# A nanobody against Leptospiraceae holo-[acyl-carrier-protein] synthase

A phenylalanine set among lysines marks this site on holo-[acyl-carrier-protein] synthase from Leptospiraceae. The binder is a nanobody of 117 residues. Every structure and outcome here is a computed prediction, and binding has not been measured.

Target sequence: MKIRVGNDLIENSRISEVYTKFGKKFLEKVFTEIEIDYCLGKKDPIPHLAARFCCKEAFIKAIDLPDGVALDFREIELTGNHFGKKYIKLTGKADFYFREQGFEEITVSITHTENYANAVILLYGKES

Starting nanobody: QVQLQESGGGLVQPGGSLRLSCAASGSSSSFFLMGWYRQAPGKQRELVAAILKIGLTDYADSVKGRFTISRDNAKNTVYLQMNSLKPEDTAVYYCTAGTLASSAKYWGQGTQVTVSS

This is the structural model for those sequences.
């Protein structure tokens, strides 16, 4: 079994600072419509946006990208099934490299506090 | 270890132009946030311009329309094009780089810009 792990932790205030300065342009460049709708539906969107940002960074840390390849953050979406369980949906280059490297499944865990957000992602697949 | 190397400072007449460059080394990935601060003698450091990895920019009001920040993510390099320079732009200009993972920023050693007739 091939396993890769990615982890990211950020201060919620860092997301708040960027969102304050750049507004909806920041949101639209980093998050999908599903992620934006979910987060802006909360009384305080910032920890939820921060957690989703962490998911994107954690995936990028886990996947082994060739030099010079950059992913669109929106290709890595935190979403839920009809029972409310969170999972990562991949599109575009993120999905291509995930499958090209022989990965079959992703698991994700997120958490946030008043001041921090964190995401851990595991990628697993068959040994080559 | 991360190192930031500024270049392009110097002496210029009012109304002139300079282009600052800052290359980051010691990191295998590009920084999410890069920018320029400046500090004039006897003054606090102030933000001049910032740019995100995704291309969004922010400027101090005093430089809007005259300065343009840009970056090359592949080279981990940030640039500041300074046009229509004024004596009040005289300062040491510092390059900064950081991630969203912590409040810590990396700083260059600074480059002097002097605007004098």
């Amino acid at each position: 079994m091939k396993i890769r792990v990615g982890n990211d932790l950020i201060e919620n205030s860092r997301i708040s600072e960027v969102y304050t300065k750049f507004g909806k342009k920041f949101l639209e460049k980093v998050f999908t419509e599903i992620e934006i709708d979910y987060c802006l539906g909360k009384k305080d969107p910032i920890p939820h946006l921060a957690a989703r940002f962490c998911c994107k960074e954690a995936f990028i840390k886990a996947i082994d990208l060739p030099d010079g390849v950059a992913l669109d953050f929106r290709e890595i979406e935190l979403t839920g099934n009809h029972f409310g369980k969170k999972y990562i949906k991949l599109t575009g280059k993120a999905d291509f490299y995930f499958r090209e490297q022989g990965f079959e499944e992703i698991t994700v865990s997120i958490t946030h506090t008043e001041n921090y957000a964190n995401a851990v992602i595991l990628l697993y697949g068959k040994e080559s | 270890q991360v190192q930031l190397q500024e270049s392009g400072g110097g002496l210029v007449q009012p109304g002139g132009s300079l282009r600052l460059s800052c290359a980051a080394s010691g990191s295998s990935s590009s920084f999410f946030l890069m920018g320029w601060y400046r500090q004039a003698p006897g003054k606090q450091r102030e933000l001049v311009a910032a740019i995100l990895k995704i291309g969004l920019t922010d400027y101090a009001d005093s430089v809007k329309g005259r300065f343009t920040i840009s970056r090359d993510n592949a080279k981990n390099t940030v640039y500041l094009q300074m046009n229509s320079l004024k004596p009040e732009d005289t300062a040491v200009y510092y390059c900064t780089a950081g991630t969203l993972a912590s409040s810590a920023k990396y700083w260059g050693q600074g480059t002097q810009v002097t605007v004098s007739s």

Numbering runs sequentially along each chain and follows no antibody scheme. That phenylalanine is target Phe22, on a mostly helical surface with Lys21, Lys25, Phe26 and Lys29. At the start, the binder's CDR2 loop covers this patch with Leu52, Ile54, Leu56 and Asp58. Binder Phe32 in CDR1 lies against target Phe53 and Phe73, and binder Leu100 in CDR3 also meets Phe53. Each trial alters the working design, meaning the best one so far, and is compared with it.

1. Phe32Val/Ser102Phe/Ser103Ala comes out behind in the prediction. Binder Phe32 rests on target Phe53 and Phe73, while the two CDR3 serines only graze target Arg14. The variant has no reliable placement on the target. Losing the aromatic ring at position 32 is a plausible cause, but the three swaps cannot be separated. The starting design stays.

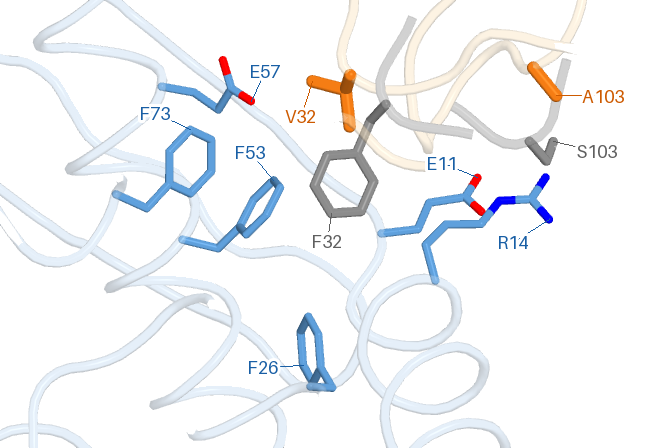
Phe32Val and Ser103Ala near target Arg14, Phe53 and Phe73, with old side chains gray, new ones orange and target residues blue. Dashes in these pictures mark polar contacts in a single prediction; the discussion ignores those that don't recur across predictions.

2. For Leu56Trp, the predicted effect is negative. This CDR2 leucine sits among target Phe22, Lys25 and Phe26, and with tryptophan the complex becomes uncertain. The large, rigid indole probably needs more room than this spot offers, and leucine remains.

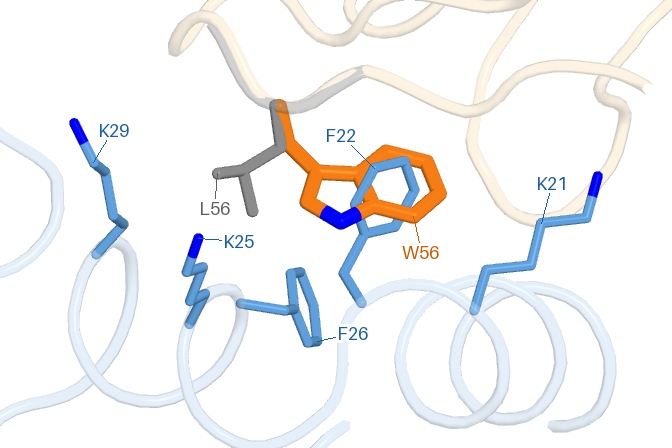
Leu56Trp laid onto the earlier design's pose, beside target Phe22, Lys25 and Phe26.

3. Leu52Met comes out ahead in the prediction and enters the working design. Leucine at this CDR2 position touches only target Phe22, whereas methionine also reaches Val18. Binder Ile54 gains target Phe26, and binder Asp58 loses Phe22. Fuller coverage of the hydrophobic helix face may explain the gain.

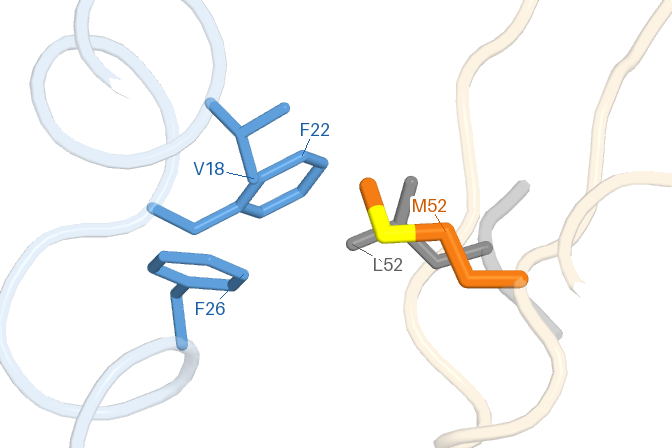
Leu52Met with target Val18, Phe22 and Phe26.

4. Leu56Val has a negative predicted effect and is set aside. Leucine now touches target Phe22, Lys25, Phe26 and Lys29, of which the shorter valine keeps Phe22 and Lys29. The nanobody also shifts: its Phe32 picks up target Ile10, Arg14 and Val18, while its Leu100 loses Ile10, Arg14 and Phe53. With these neighbours, shortening one CDR2 side chain appears to unseat CDR3.

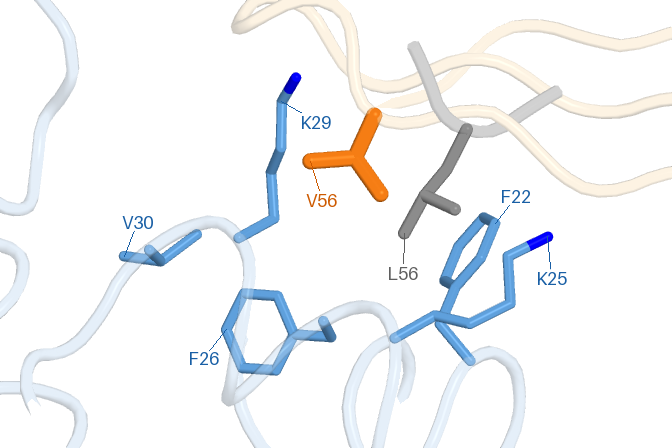
Leu56Val with target Phe22, Lys25, Phe26 and Lys29.

5. Ala101Trp falls far behind in the prediction. The CDR3 alanine brushes target Leu9 and Ile10, and the tryptophan variant cannot be placed with confidence. A light contact need not mean spare room, and the loop may run too close to the target for a bulky ring. Alanine stays.

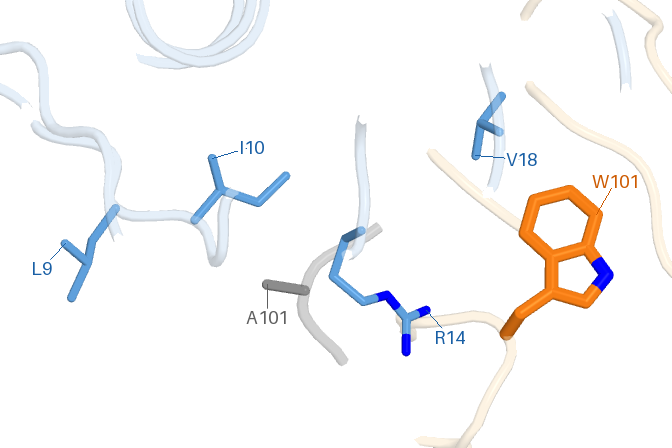
Ala101Trp laid onto the earlier design's pose, near target Leu9, Ile10 and Arg14.

6. The predicted effect of Ile54Leu is strongly negative. Isoleucine in CDR2 contacts target Phe26, Lys29 and Val30, while leucine yields no dependable complex. The two are equal in size and similarly hydrophobic, so the position of the branch may matter, though the contacts do not explain so large a loss. The swap is dropped.

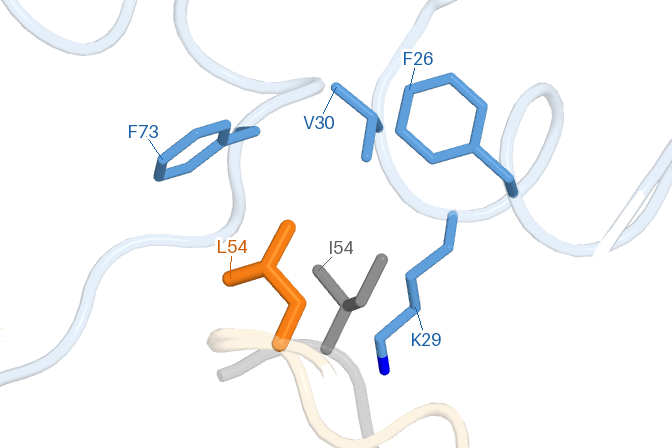
Ile54Leu with target Phe26, Lys29 and Val30.

7. With Asp58Gln, the design comes out behind in the prediction. The CDR2 aspartate lies against target Lys21 and forms a salt bridge with it. Neutral glutamine gives up both interactions and touches target Phe22 instead, which apparently does not make up for leaving the lysine. Aspartate is retained.

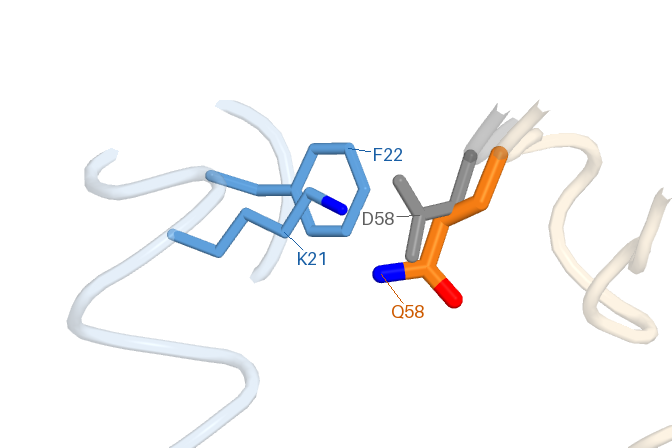
Asp58Gln with target Lys21 and Phe22.

8. Leu100Ile has a large negative predicted effect and is discarded. This CDR3 leucine nestles among target Ile10, Arg14, Val18 and Phe53 and makes a backbone hydrogen bond to Arg14. With isoleucine, no trustworthy arrangement emerges. Branching next to the backbone may spoil both the side chain's fit and the loop's shape.

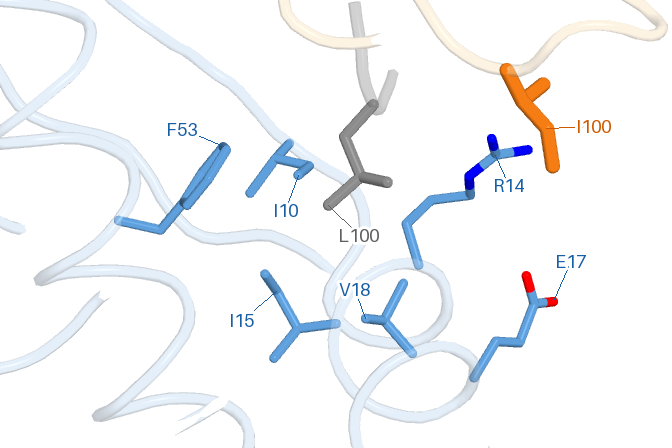
Leu100Ile laid onto the earlier design's pose, among target Ile10, Arg14, Val18 and Phe53.

9. Ile54Met/Ser102Thr/Ser103His moves ahead in the prediction, and all three swaps carry forward. Binder Met54 keeps target Lys29 and Val30 but lets go of Phe26. In CDR3, position 102 still has no lasting contact, and position 103 still only skims target Arg14. Binder Ala101, however, gains a backbone hydrogen bond to Arg14. A better seated CDR3 could be the reason, but no single swap can take the credit.

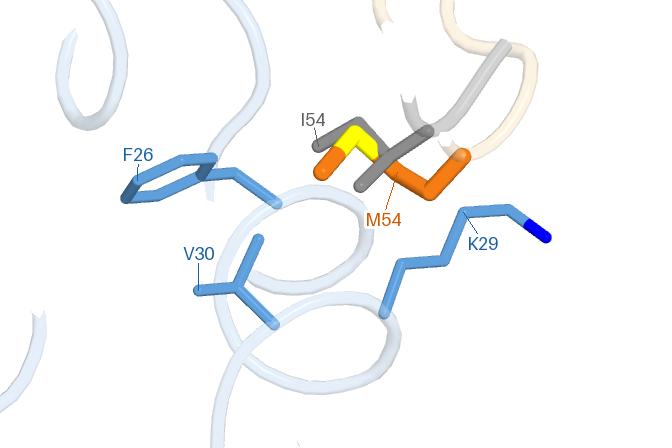
Ile54Met with target Phe26, Lys29 and Val30.

10. Ser28Ile/Met52Leu/Asp58Tyr comes out about level in the prediction, so the working design stands. Position 28 in CDR1 loses its faint contact with target Leu65, Pro66 and Asp67. Binder Leu52 keeps target Phe22 but loses Val18, and binder Tyr58 lies against Lys21 and Phe22 without the salt bridge. Elsewhere in the binder, framework Leu47 gains target Lys21, Leu100 gains Ile15, and Met54 trades Val30 for Phe73. The gains and losses may simply cancel.

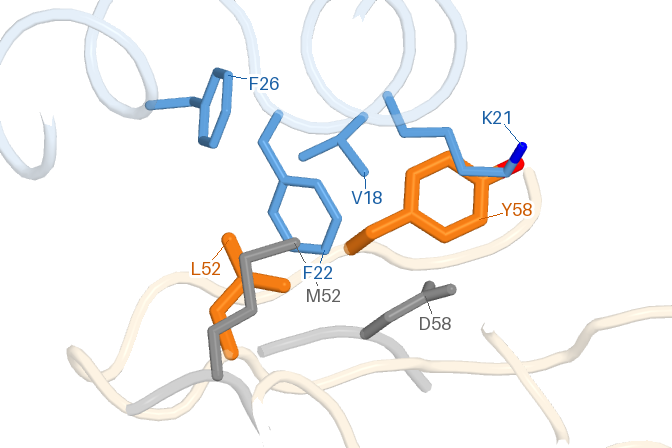
Met52Leu and Asp58Tyr with target Val18, Lys21 and Phe22.

11. For Ser30Gly/Lys53Gln/Leu56Val, the predicted effect is strongly negative. Beforehand, binder Ser30 in CDR1 grazes target Ala70, binder Lys53 in CDR2 leans on Phe73, and binder Leu56 spans Phe22, Lys25, Phe26 and Lys29. The variant's placement is unresolved. A looser CDR1 and reduced CDR2 packing could both contribute, and none of the swaps is kept.

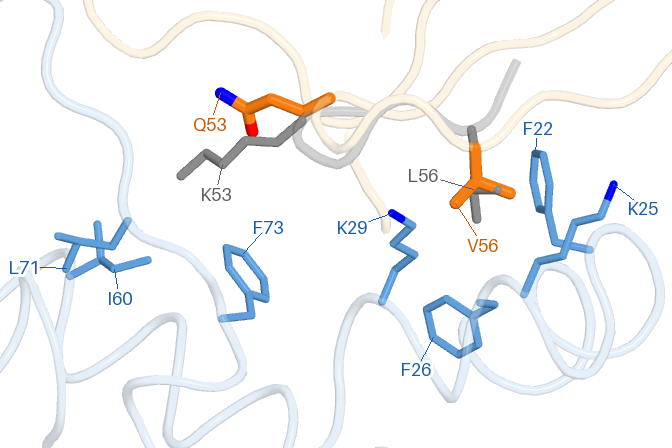
Leu56Val and Lys53Gln with target Phe22, Lys25, Lys29 and Phe73.

12. Met52Leu/Leu56Val/Asp58Tyr has a positive predicted effect and becomes the working design. Binder Leu52 holds target Val18 and Phe22 and adds Phe26, the one contact that position 56 gives up as valine. Binder Tyr58 loses the salt bridge but covers target Lys21 and Phe22. The binder's Leu33, Leu47 and Met54 gain target Phe22, Lys21 and Phe73, respectively. Valine alone falls behind in trial 4, and the other two swaps are level alongside Ser28Ile in trial 10, which suggests that these CDR2 positions repack as a unit.

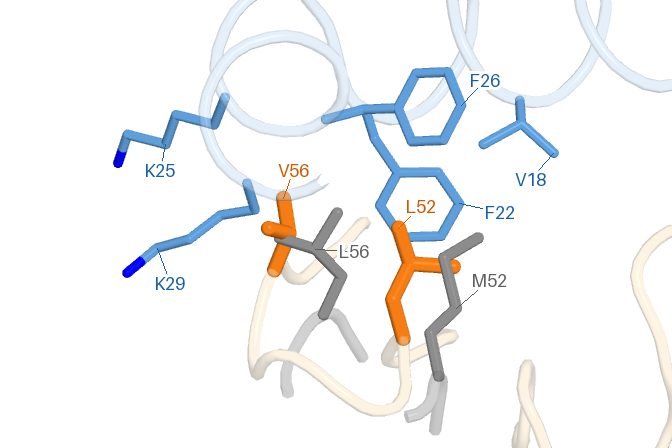
Leu56Val and Met52Leu with target Val18, Phe22, Lys25, Phe26 and Lys29.

13. Leu52Val ends up behind in the prediction. Leucine touches target Val18, Phe22 and Phe26, but valine reaches only Phe22. Around it, binder Phe32 trades target Phe73 for Val18, binder Val56 gains Phe26, and binder Met54 and Leu100 lose Lys29 and Val18, respectively. Valine seems too short to span this helix face, so leucine stays.

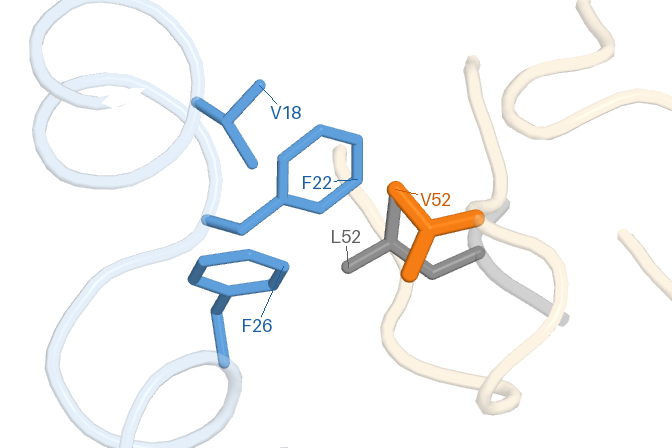
Leu52Val with target Val18, Phe22 and Phe26.

14. Phe32Leu/Val56His/Leu100His comes out far behind in the prediction and is dropped. The swaps alter a contact in every loop: binder Phe32 on target Phe53 and Phe73, binder Val56 on Phe22, Lys25 and Lys29, and binder Leu100 on Arg14, Ile15, Val18 and Phe53. No convincing complex results. Polar histidines probably suit these greasy, positively charged surroundings poorly, though the lost phenyl ring could matter as much.

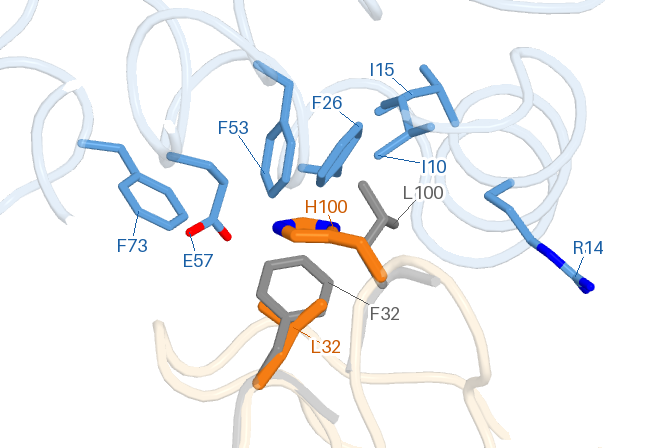
Leu100His and Phe32Leu laid onto the earlier design's pose, near target Arg14, Ile15, Phe53 and Phe73.

15. The predicted effect of Ala104Pro is positive, and the swap is kept. Neither residue at this CDR3 position holds a contact with the target. Nearby, binder Leu100 gains target Phe26, binder Ala101 settles against Ile10, and binder His103 forms a backbone hydrogen bond to Arg14. In CDR2, Met54 loses target Phe73. Proline restricts the backbone and may hold CDR3 in a shape that fits the site.

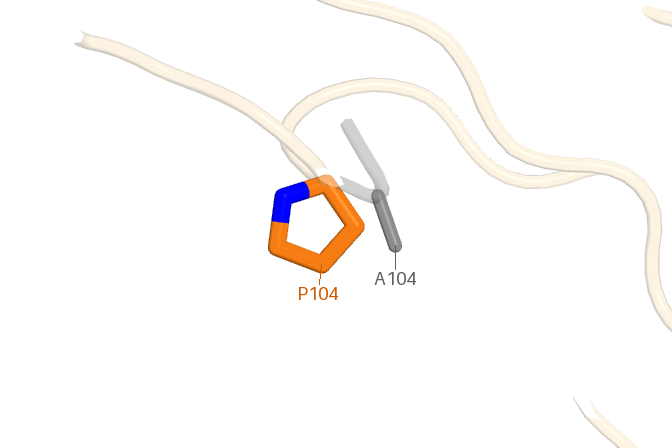
Ala104Pro, with no target residue close enough to be drawn.

The design from trial 15 is the best overall and comes out far ahead of the start in the prediction, with a confidently modelled interface. It carries Ile54Met/Leu56Val/Asp58Tyr/Ser102Thr/Ser103His/Ala104Pro, and position 52 is back to leucine.

Final nanobody: QVQLQESGGGLVQPGGSLRLSCAASGSSSSFFLMGWYRQAPGKQRELVAAILKMGVTYYADSVKGRFTISRDNAKNTVYLQMNSLKPEDTAVYYCTAGTLATHPKYWGQGTQVTVSS

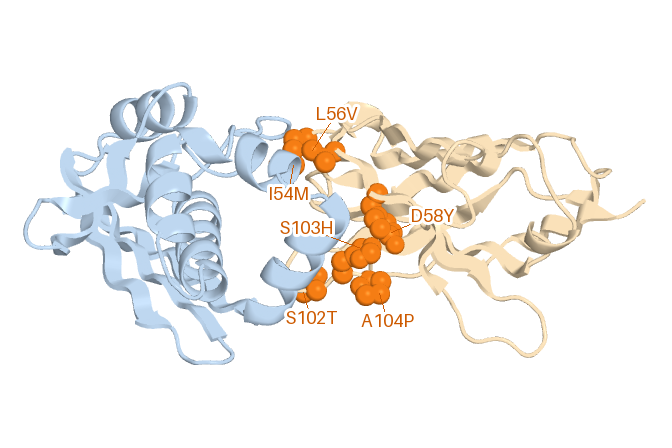
The whole final complex, with the target pale blue, the binder pale orange and side chains that differ from the start as orange spheres.

Against this target, the predictions favor closely fitted hydrophobic side chains over the phenylalanines and along the lysine stems. In CDR2, position 52 does best with leucine or methionine, depending on its neighbours, when it reaches target Val18 as well as Phe22. Position 54 takes isoleucine or methionine against target Lys29 and Val30. Position 56 suits leucine, or valine when accompanied by binder Leu52 and Tyr58. At position 58, the favored residues stay on target Lys21, through either aspartate's charge or tyrosine's ring.

In the other loops, the predictions favor keeping binder Phe32 against target Phe53 and Phe73, although it is never swapped alone. They also favor leucine at 100, a small residue at 101 and proline at 104, with CDR3 making backbone hydrogen bonds to target Arg14. They argue against tryptophan at 56 or 101, valine at 52 and glutamine at 58. Even the seemingly mild Ile54Leu and Leu100Ile carry large predicted costs, so side-chain shape appears to count here alongside hydrophobicity.